Student: A tyrosine sits on a helix of the target, a DUF3887 domain-containing protein from Myroides. How does this minibinder meet it?

The target is: MRKIFTILLMALAFVACKDTKQSKSLGDQRAGESVIGYYYSFVMSQQFDSIANYVDDDSFTDQQVADLLKVIKERKDSLGTVQSFKMTDWKLTEQNKKEKTKDFYFDYEVTYANKTTKERVFLERDGKELKISKIEFDVQ

The starting binder is: EEVYERREGDLRLQAFLAPPGSPPDRLQVAQFAYREDGTSVPWLPPFTIPKSLSDEERVALLQRGFDELVRRVRQ

Predicted structure:
């Protein structure tokens, strides 16, 4: 019974933005939470190489991806593992309807074993995909 | 991107599919639980499923993942 109810909620979630004005904003929030959820899942499961699939190729060279992964690994070593994360805010920072691009940032409160801190994850829509274009750690 | 959700008491369970970088014949899946305040809780390691699965088969797998999430959170 609950399994069937969950299926109906998912279907309603696909059309669940009840008013067209809010549906775009809610859709953008869920899309961003999806990408960043995968990011934190790979961090928490220590599947660091998989993170490369979620970063924007125009924003990161191969070396910059390697540098990002090094920072993430060093943070695990110094702060411990990520224990939880919580989205606290997000913004659509730019939209270009002609080029079909959007830029966002999402703020997360991230609890490591030894520290709770704010991280800001920037996303860009690159054609069909929404990908990470920058991560700021220890944001004030 | 496809999102599957289930409510289980005070938990909101989510599964996300078809993220960027999935192998051509597979879908990457991540599943989470969130408390009422939006804080994430224990989760399953991401995994892949064949794109060839029917919608019904896909949902059945995701529901089993949700059942496991609930079990882990309540331990």

Tutor: That is target Tyr38, surrounded by binder Phe16, Gln28 and Ala30, while the binder's fourth strand pairs with target Phe85. All structures and outcomes here are computed, not measured.

Student: After binder edit Glu5Gln, does binding go down?

Tutor: No, it is predicted to stay about level. Glu5, on the first strand, forms a salt bridge with target Arg30, which neutral glutamine only grazes. The charge pair seems dispensable here, but the starting binder remains the working design.

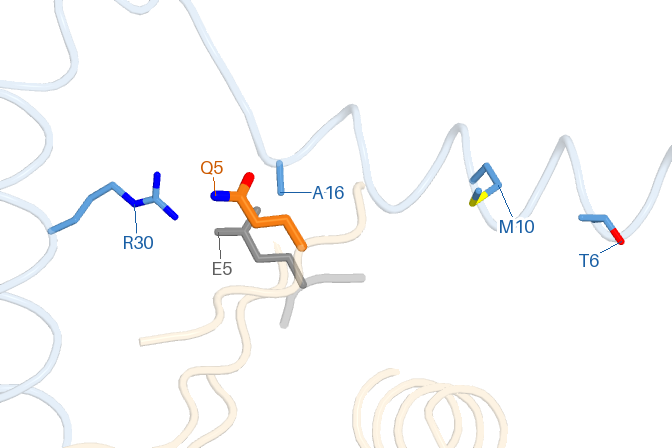
Glu5Gln with target Arg30, showing the old side chain in gray, the new in orange and target residues in blue. Throughout, dashed lines are the polar contacts of just the one model drawn; the text goes by what most predictions agree on, which may be fewer bonds.

Student: How would binding shift if the binder took on Asp37Thr?

Tutor: It is predicted to weaken. Loop residue Asp37 makes a backbone hydrogen bond to target Lys86, whereas the mutant has no reliable bound arrangement. A negative charge may suit the nearby lysine.

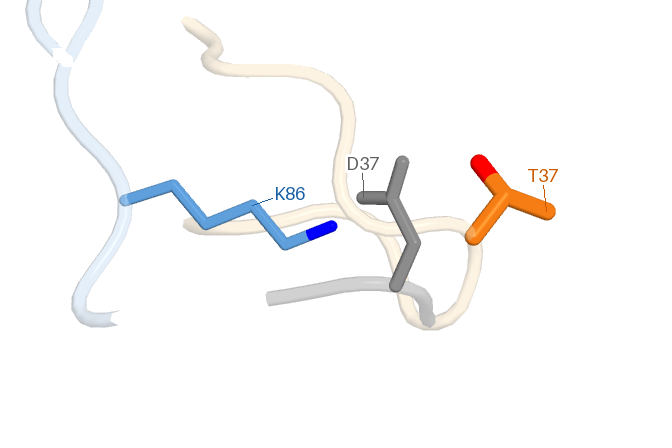
Asp37Thr overlaid on the earlier pose, with target Lys86.

Student: I'm deciding whether to order Ser40Asp. Is it better or worse than the working design?

Tutor: Worse; predicted binding drops. Ser40, on the fourth strand, rests against target Phe85 and bonds to its backbone through both backbone and side chain. The mutant cannot be placed confidently, perhaps because a charge fits poorly beside that aromatic ring.

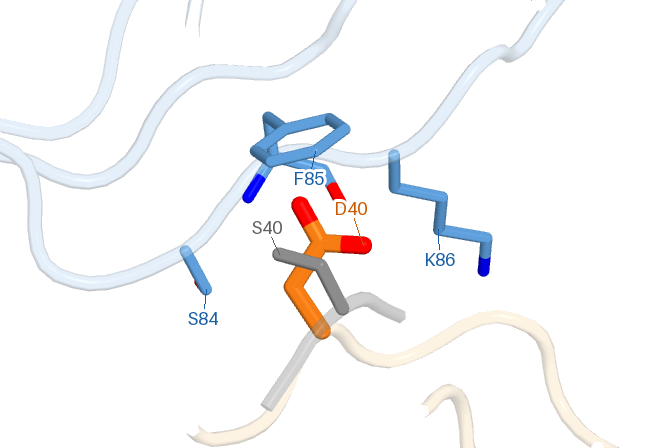
Ser40Asp overlaid on the earlier pose, with target Ser84, Phe85 and Lys86.

Student: What would you expect from Glu5Gln/Gly38Leu/Val59Leu?

Tutor: Expect weaker binding, with no dependable pose. Binder Gly38 lies at the fringe of target Phe85 and Lys86, and Val59, in the binder's helix, has no lasting contact. Glu5Gln alone changes little, so suspicion falls on the leucines, though neither is isolated.

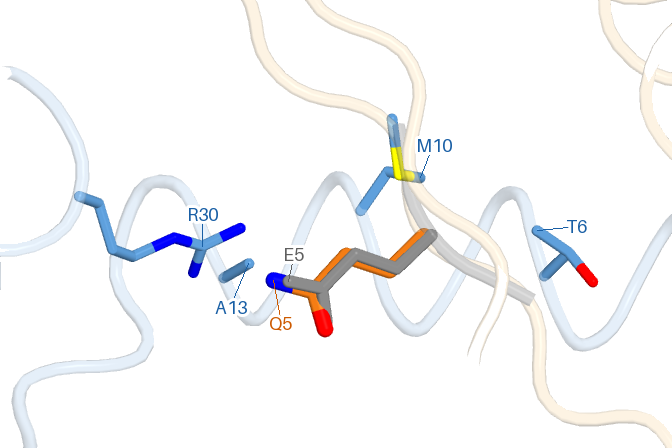
Glu5Gln from this mutant overlaid on the earlier pose, with target Arg30.

Student: Does binding fall after Asp37Pro?

Tutor: Yes, the prediction is that it falls. The pose becomes uncertain, and with it the bond to target Lys86. Proline restricts the backbone and lacks an amide hydrogen, which may disturb this loop.

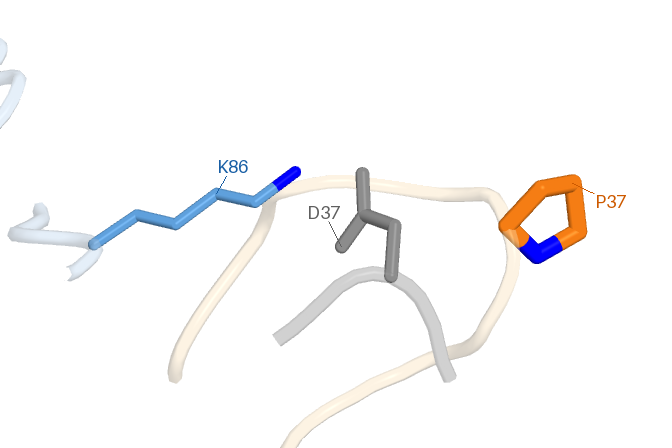
Asp37Pro with target Lys86.

Student: How would Asp37Phe shift binding?

Tutor: It is expected to weaken, again without a trustworthy pose near target Lys86. Since threonine, proline and phenylalanine all lose, aspartate's charge or its suitability for turns probably matters. The working design is unchanged.

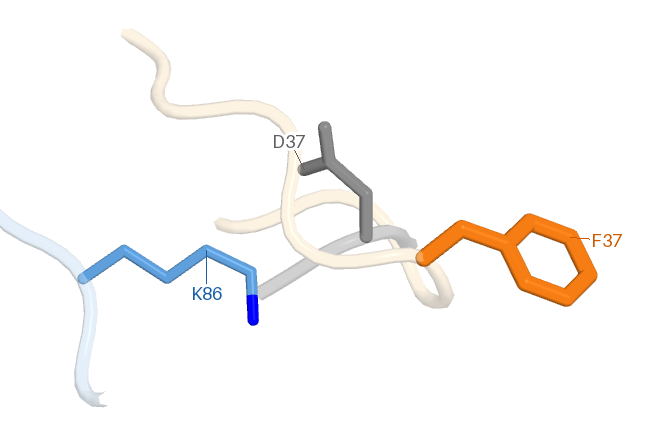
Asp37Phe with target Lys86.

Student: Is Phe16Tyr/Ser22Asn/Phe32Met better or worse?

Tutor: Better; modelled binding improves, and this becomes the working design. On the second strand, Tyr16 keeps phenylalanine's contacts with target Ser34 and Tyr38. On the third, Met32 retains target Gly37 and Phe85 but leaves Ser41. Loop position 22 has no stable contact either way. The binder shifts, and its Pro42 replaces Trp43 against target Met44. No single edit can take the credit.

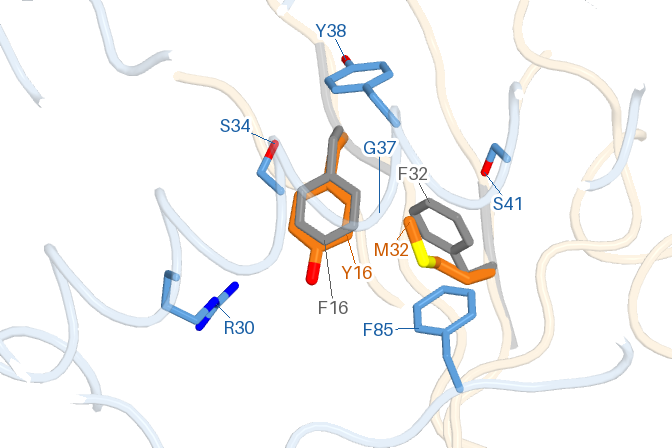
Phe16Tyr/Phe32Met with target Ser34, Gly37, Tyr38, Ser41 and Phe85.

Student: What should I expect from Leu17Phe/Ser40Ile/Phe66Leu?

Tutor: Expect much weaker binding, with no reliable placement. Beforehand, binder Leu17 only brushes target Tyr38, and Phe66 in the helix makes no consistent contact. Branched isoleucine might crowd the strand pairing at target Phe85, although the other edits could upset the binder's fold.

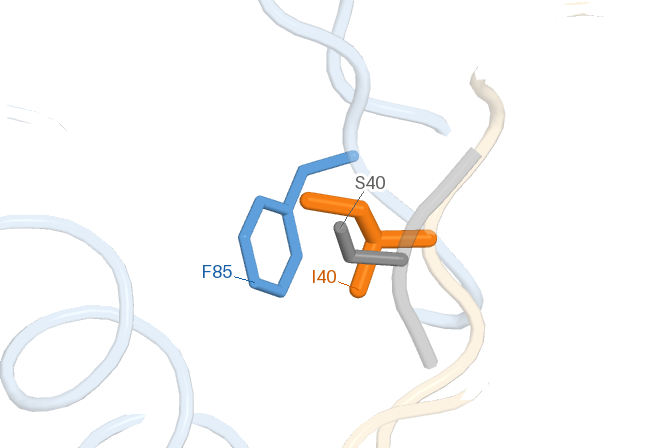
Ser40Ile with target Phe85.

Student: After Ser40Ala, does binding go down?

Tutor: No, predicted binding goes up instead, and the edit is kept. The pose shifts, but alanine preserves the backbone pairing and packing with target Phe85. Serine's side-chain bond is already absent in the design it replaces, so a small nonpolar group plausibly fits better than an unused hydroxyl.

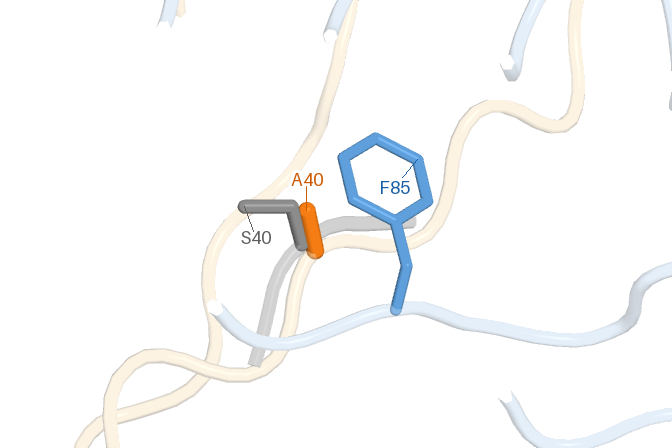
Ser40Ala with target Phe85.

Student: How would binding respond to Thr39Gln?

Tutor: It is predicted to weaken sharply. Thr39, on the fourth strand, only skims target Ser84, Phe85 and Lys86. Glutamine packs against Ser84 and hydrogen-bonds to it, while the binder moves and its Glu5 regains the bridge to target Arg30. These gains do not explain the loss; possibly threonine's preference for strands matters.

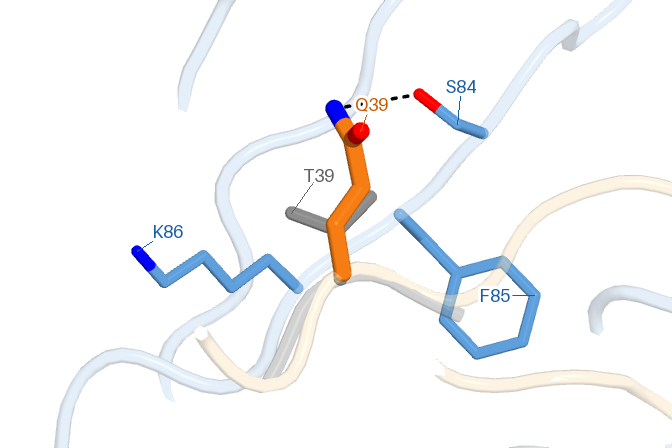
Thr39Gln with target Ser84, Phe85 and Lys86, the old binder overlaid on the new pose.

Student: Would Gly38Glu/Ala40Val/Pro46Ser bind better or worse?

Tutor: Far worse in the prediction, with no credible pose. Binder Pro46, in a loop, lies against target Ser41 and Phe42 and makes a backbone bond to Gln47. Serine may loosen that packing, while the other edits add bulk near target Phe85. Their effects cannot be separated.

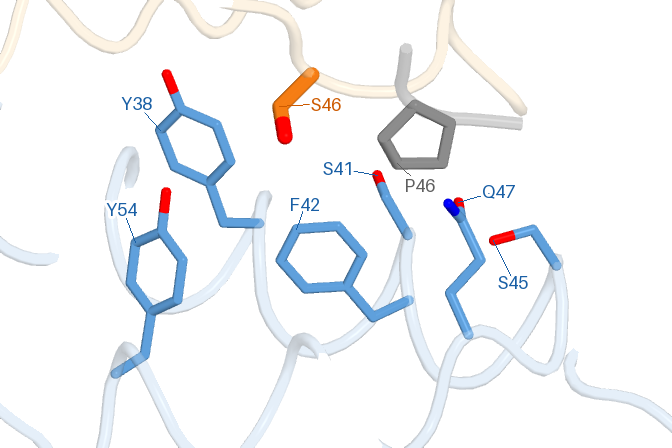
Pro46Ser with target Ser41, Phe42 and Gln47.

Student: What would you expect if Glu1Leu/Pro20Asp/Gln28Leu were applied?

Tutor: Expect weaker binding. At the binder's tip, Leu1 trades a hydrogen bond to target Ser34 for packing, and loop residue Asp20 loses proline's faint contact with target Asn53. In a shifted pose, third-strand Leu28 keeps target Tyr38 and Phe42 and adds Tyr54. The extra nonpolar contact evidently does not rescue the combination.

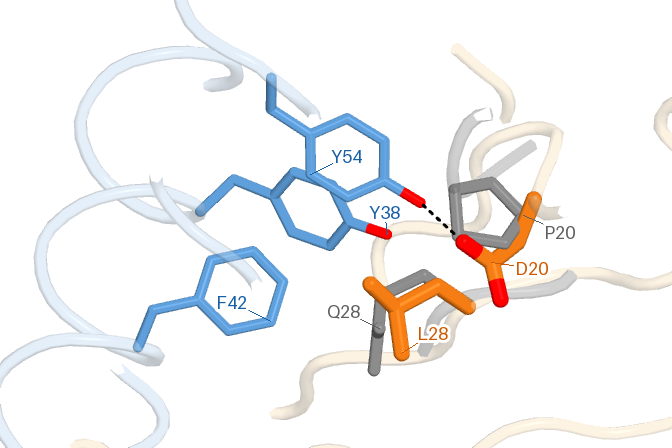
Gln28Leu/Pro20Asp with target Tyr38, Phe42 and Tyr54, the old binder overlaid on the new pose.

Student: Does binding drop after Gly21Leu/Trp43Ala/Phe47Tyr?

Tutor: No, it is predicted to rise, and all three enter the working design. Loop residue Leu21 reaches target Asn53, where glycine has no regular partner. Ala43, like the tryptophan, hardly meets target Met44, and position 47 on the fifth strand stays unengaged. Binder Glu2 gains a hydrogen bond to target Gln22, and Glu5 a bridge to target Arg30. Leucine's packing may help, but it is not tested alone.

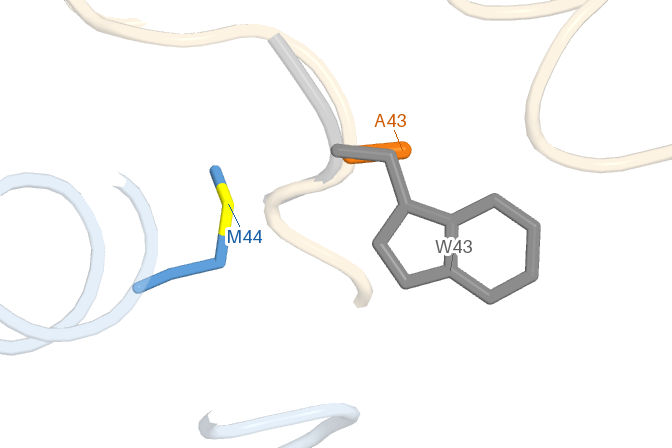
Trp43Ala with target Met44, the old binder overlaid on the new pose.

Student: How would binding shift with Met32Leu?

Tutor: It is predicted to strengthen, so leucine is carried forward. Met32 by now leans only on target Gly37, whereas Leu32 meets target Phe85. A less flexible hydrophobic side chain against that ring is a plausible reason.

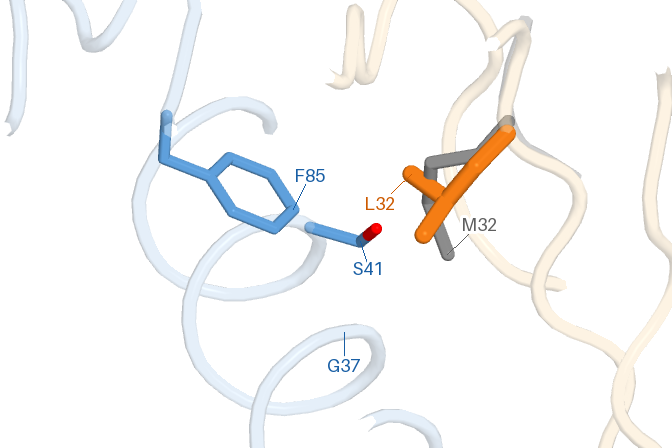
Met32Leu with target Gly37, Ser41 and Phe85.

Student: Is Glu5Gln/Leu17Ile/Ala30Pro a better or worse mutant to order?

Tutor: Much worse; computed binding drops steeply. Gln5 loses the bridge to target Arg30 and the backbone pairing with Lys21, and Ile17 loses a backbone bond to target Tyr38. The binder moves, detaching its Glu2 and Val3 from target Gln22, Ser23 and Lys24, although Pro30 adds target Phe42 and Gln28 bonds to target Ser50. Proline in the third strand may distort the sheet, but the blame could be shared.

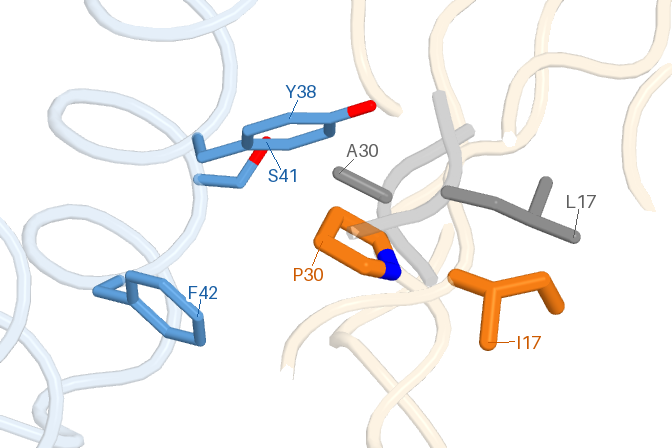
Ala30Pro/Leu17Ile with target Tyr38, Ser41 and Phe42.

Student: What would you expect from Gln63Asn?

Tutor: Expect roughly unchanged binding, so the edit is not kept. The shorter amide in the binder's helix still bonds to target Thr20 and now touches Lys18. Binder Arg6 and Asp67 also engage that lysine, while Glu2 leaves target Lys24, with no apparent net benefit.

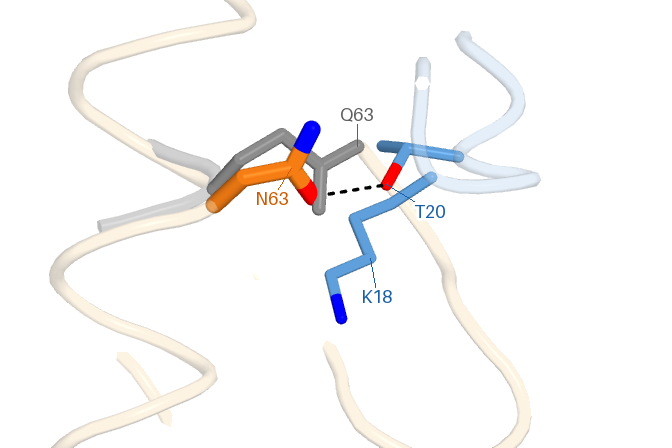
Gln63Asn with target Lys18 and Thr20.

Student: Which design comes out best overall?

Tutor: The one carrying Phe16Tyr/Gly21Leu/Ser22Asn/Phe32Leu/Ser40Ala/Trp43Ala/Phe47Tyr. It is predicted to bind far better than the start, with a confidently modelled interface.

Its sequence is: EEVYERREGDLRLQAYLAPPLNPPDRLQVAQLAYREDGTAVPALPPYTIPKSLSDEERVALLQRGFDELVRRVRQ

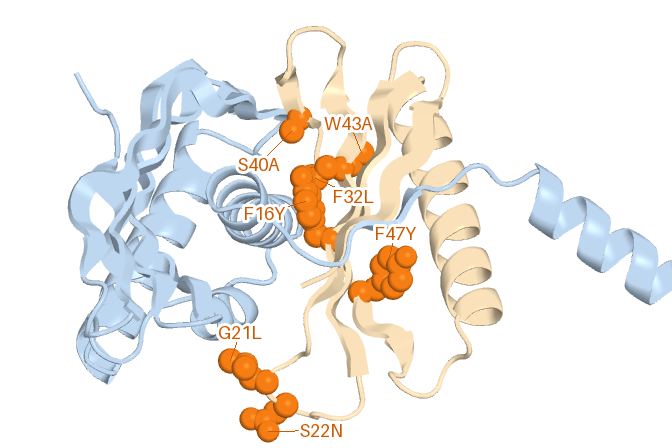
The whole final complex, with the target pale blue, the binder pale orange and side chains that differ from the start as orange spheres.

Student: What does this target want from a binder?

Tutor: The predictions favor enclosing target Tyr38 with an aromatic residue at binder position 16, small alanines at 18 and 30, and Gln28. Around target Phe85 and Lys86, they favor hydrophobic leucine at 32, aspartate at 37, threonine at 39 and small, nonpolar alanine at 40. Binder Pro42 and Pro46 cover target Ser41, Phe42 and Met44, while binder Val3 and Glu5 pair through their backbones with target Ser23 and Lys21.

They disfavor replacing binder Asp37, or putting glutamine at 39 or aspartate at 40. Less certainly, because those edits come in combinations, they also disfavor bulk at binder positions 38 and 40, and proline at 30.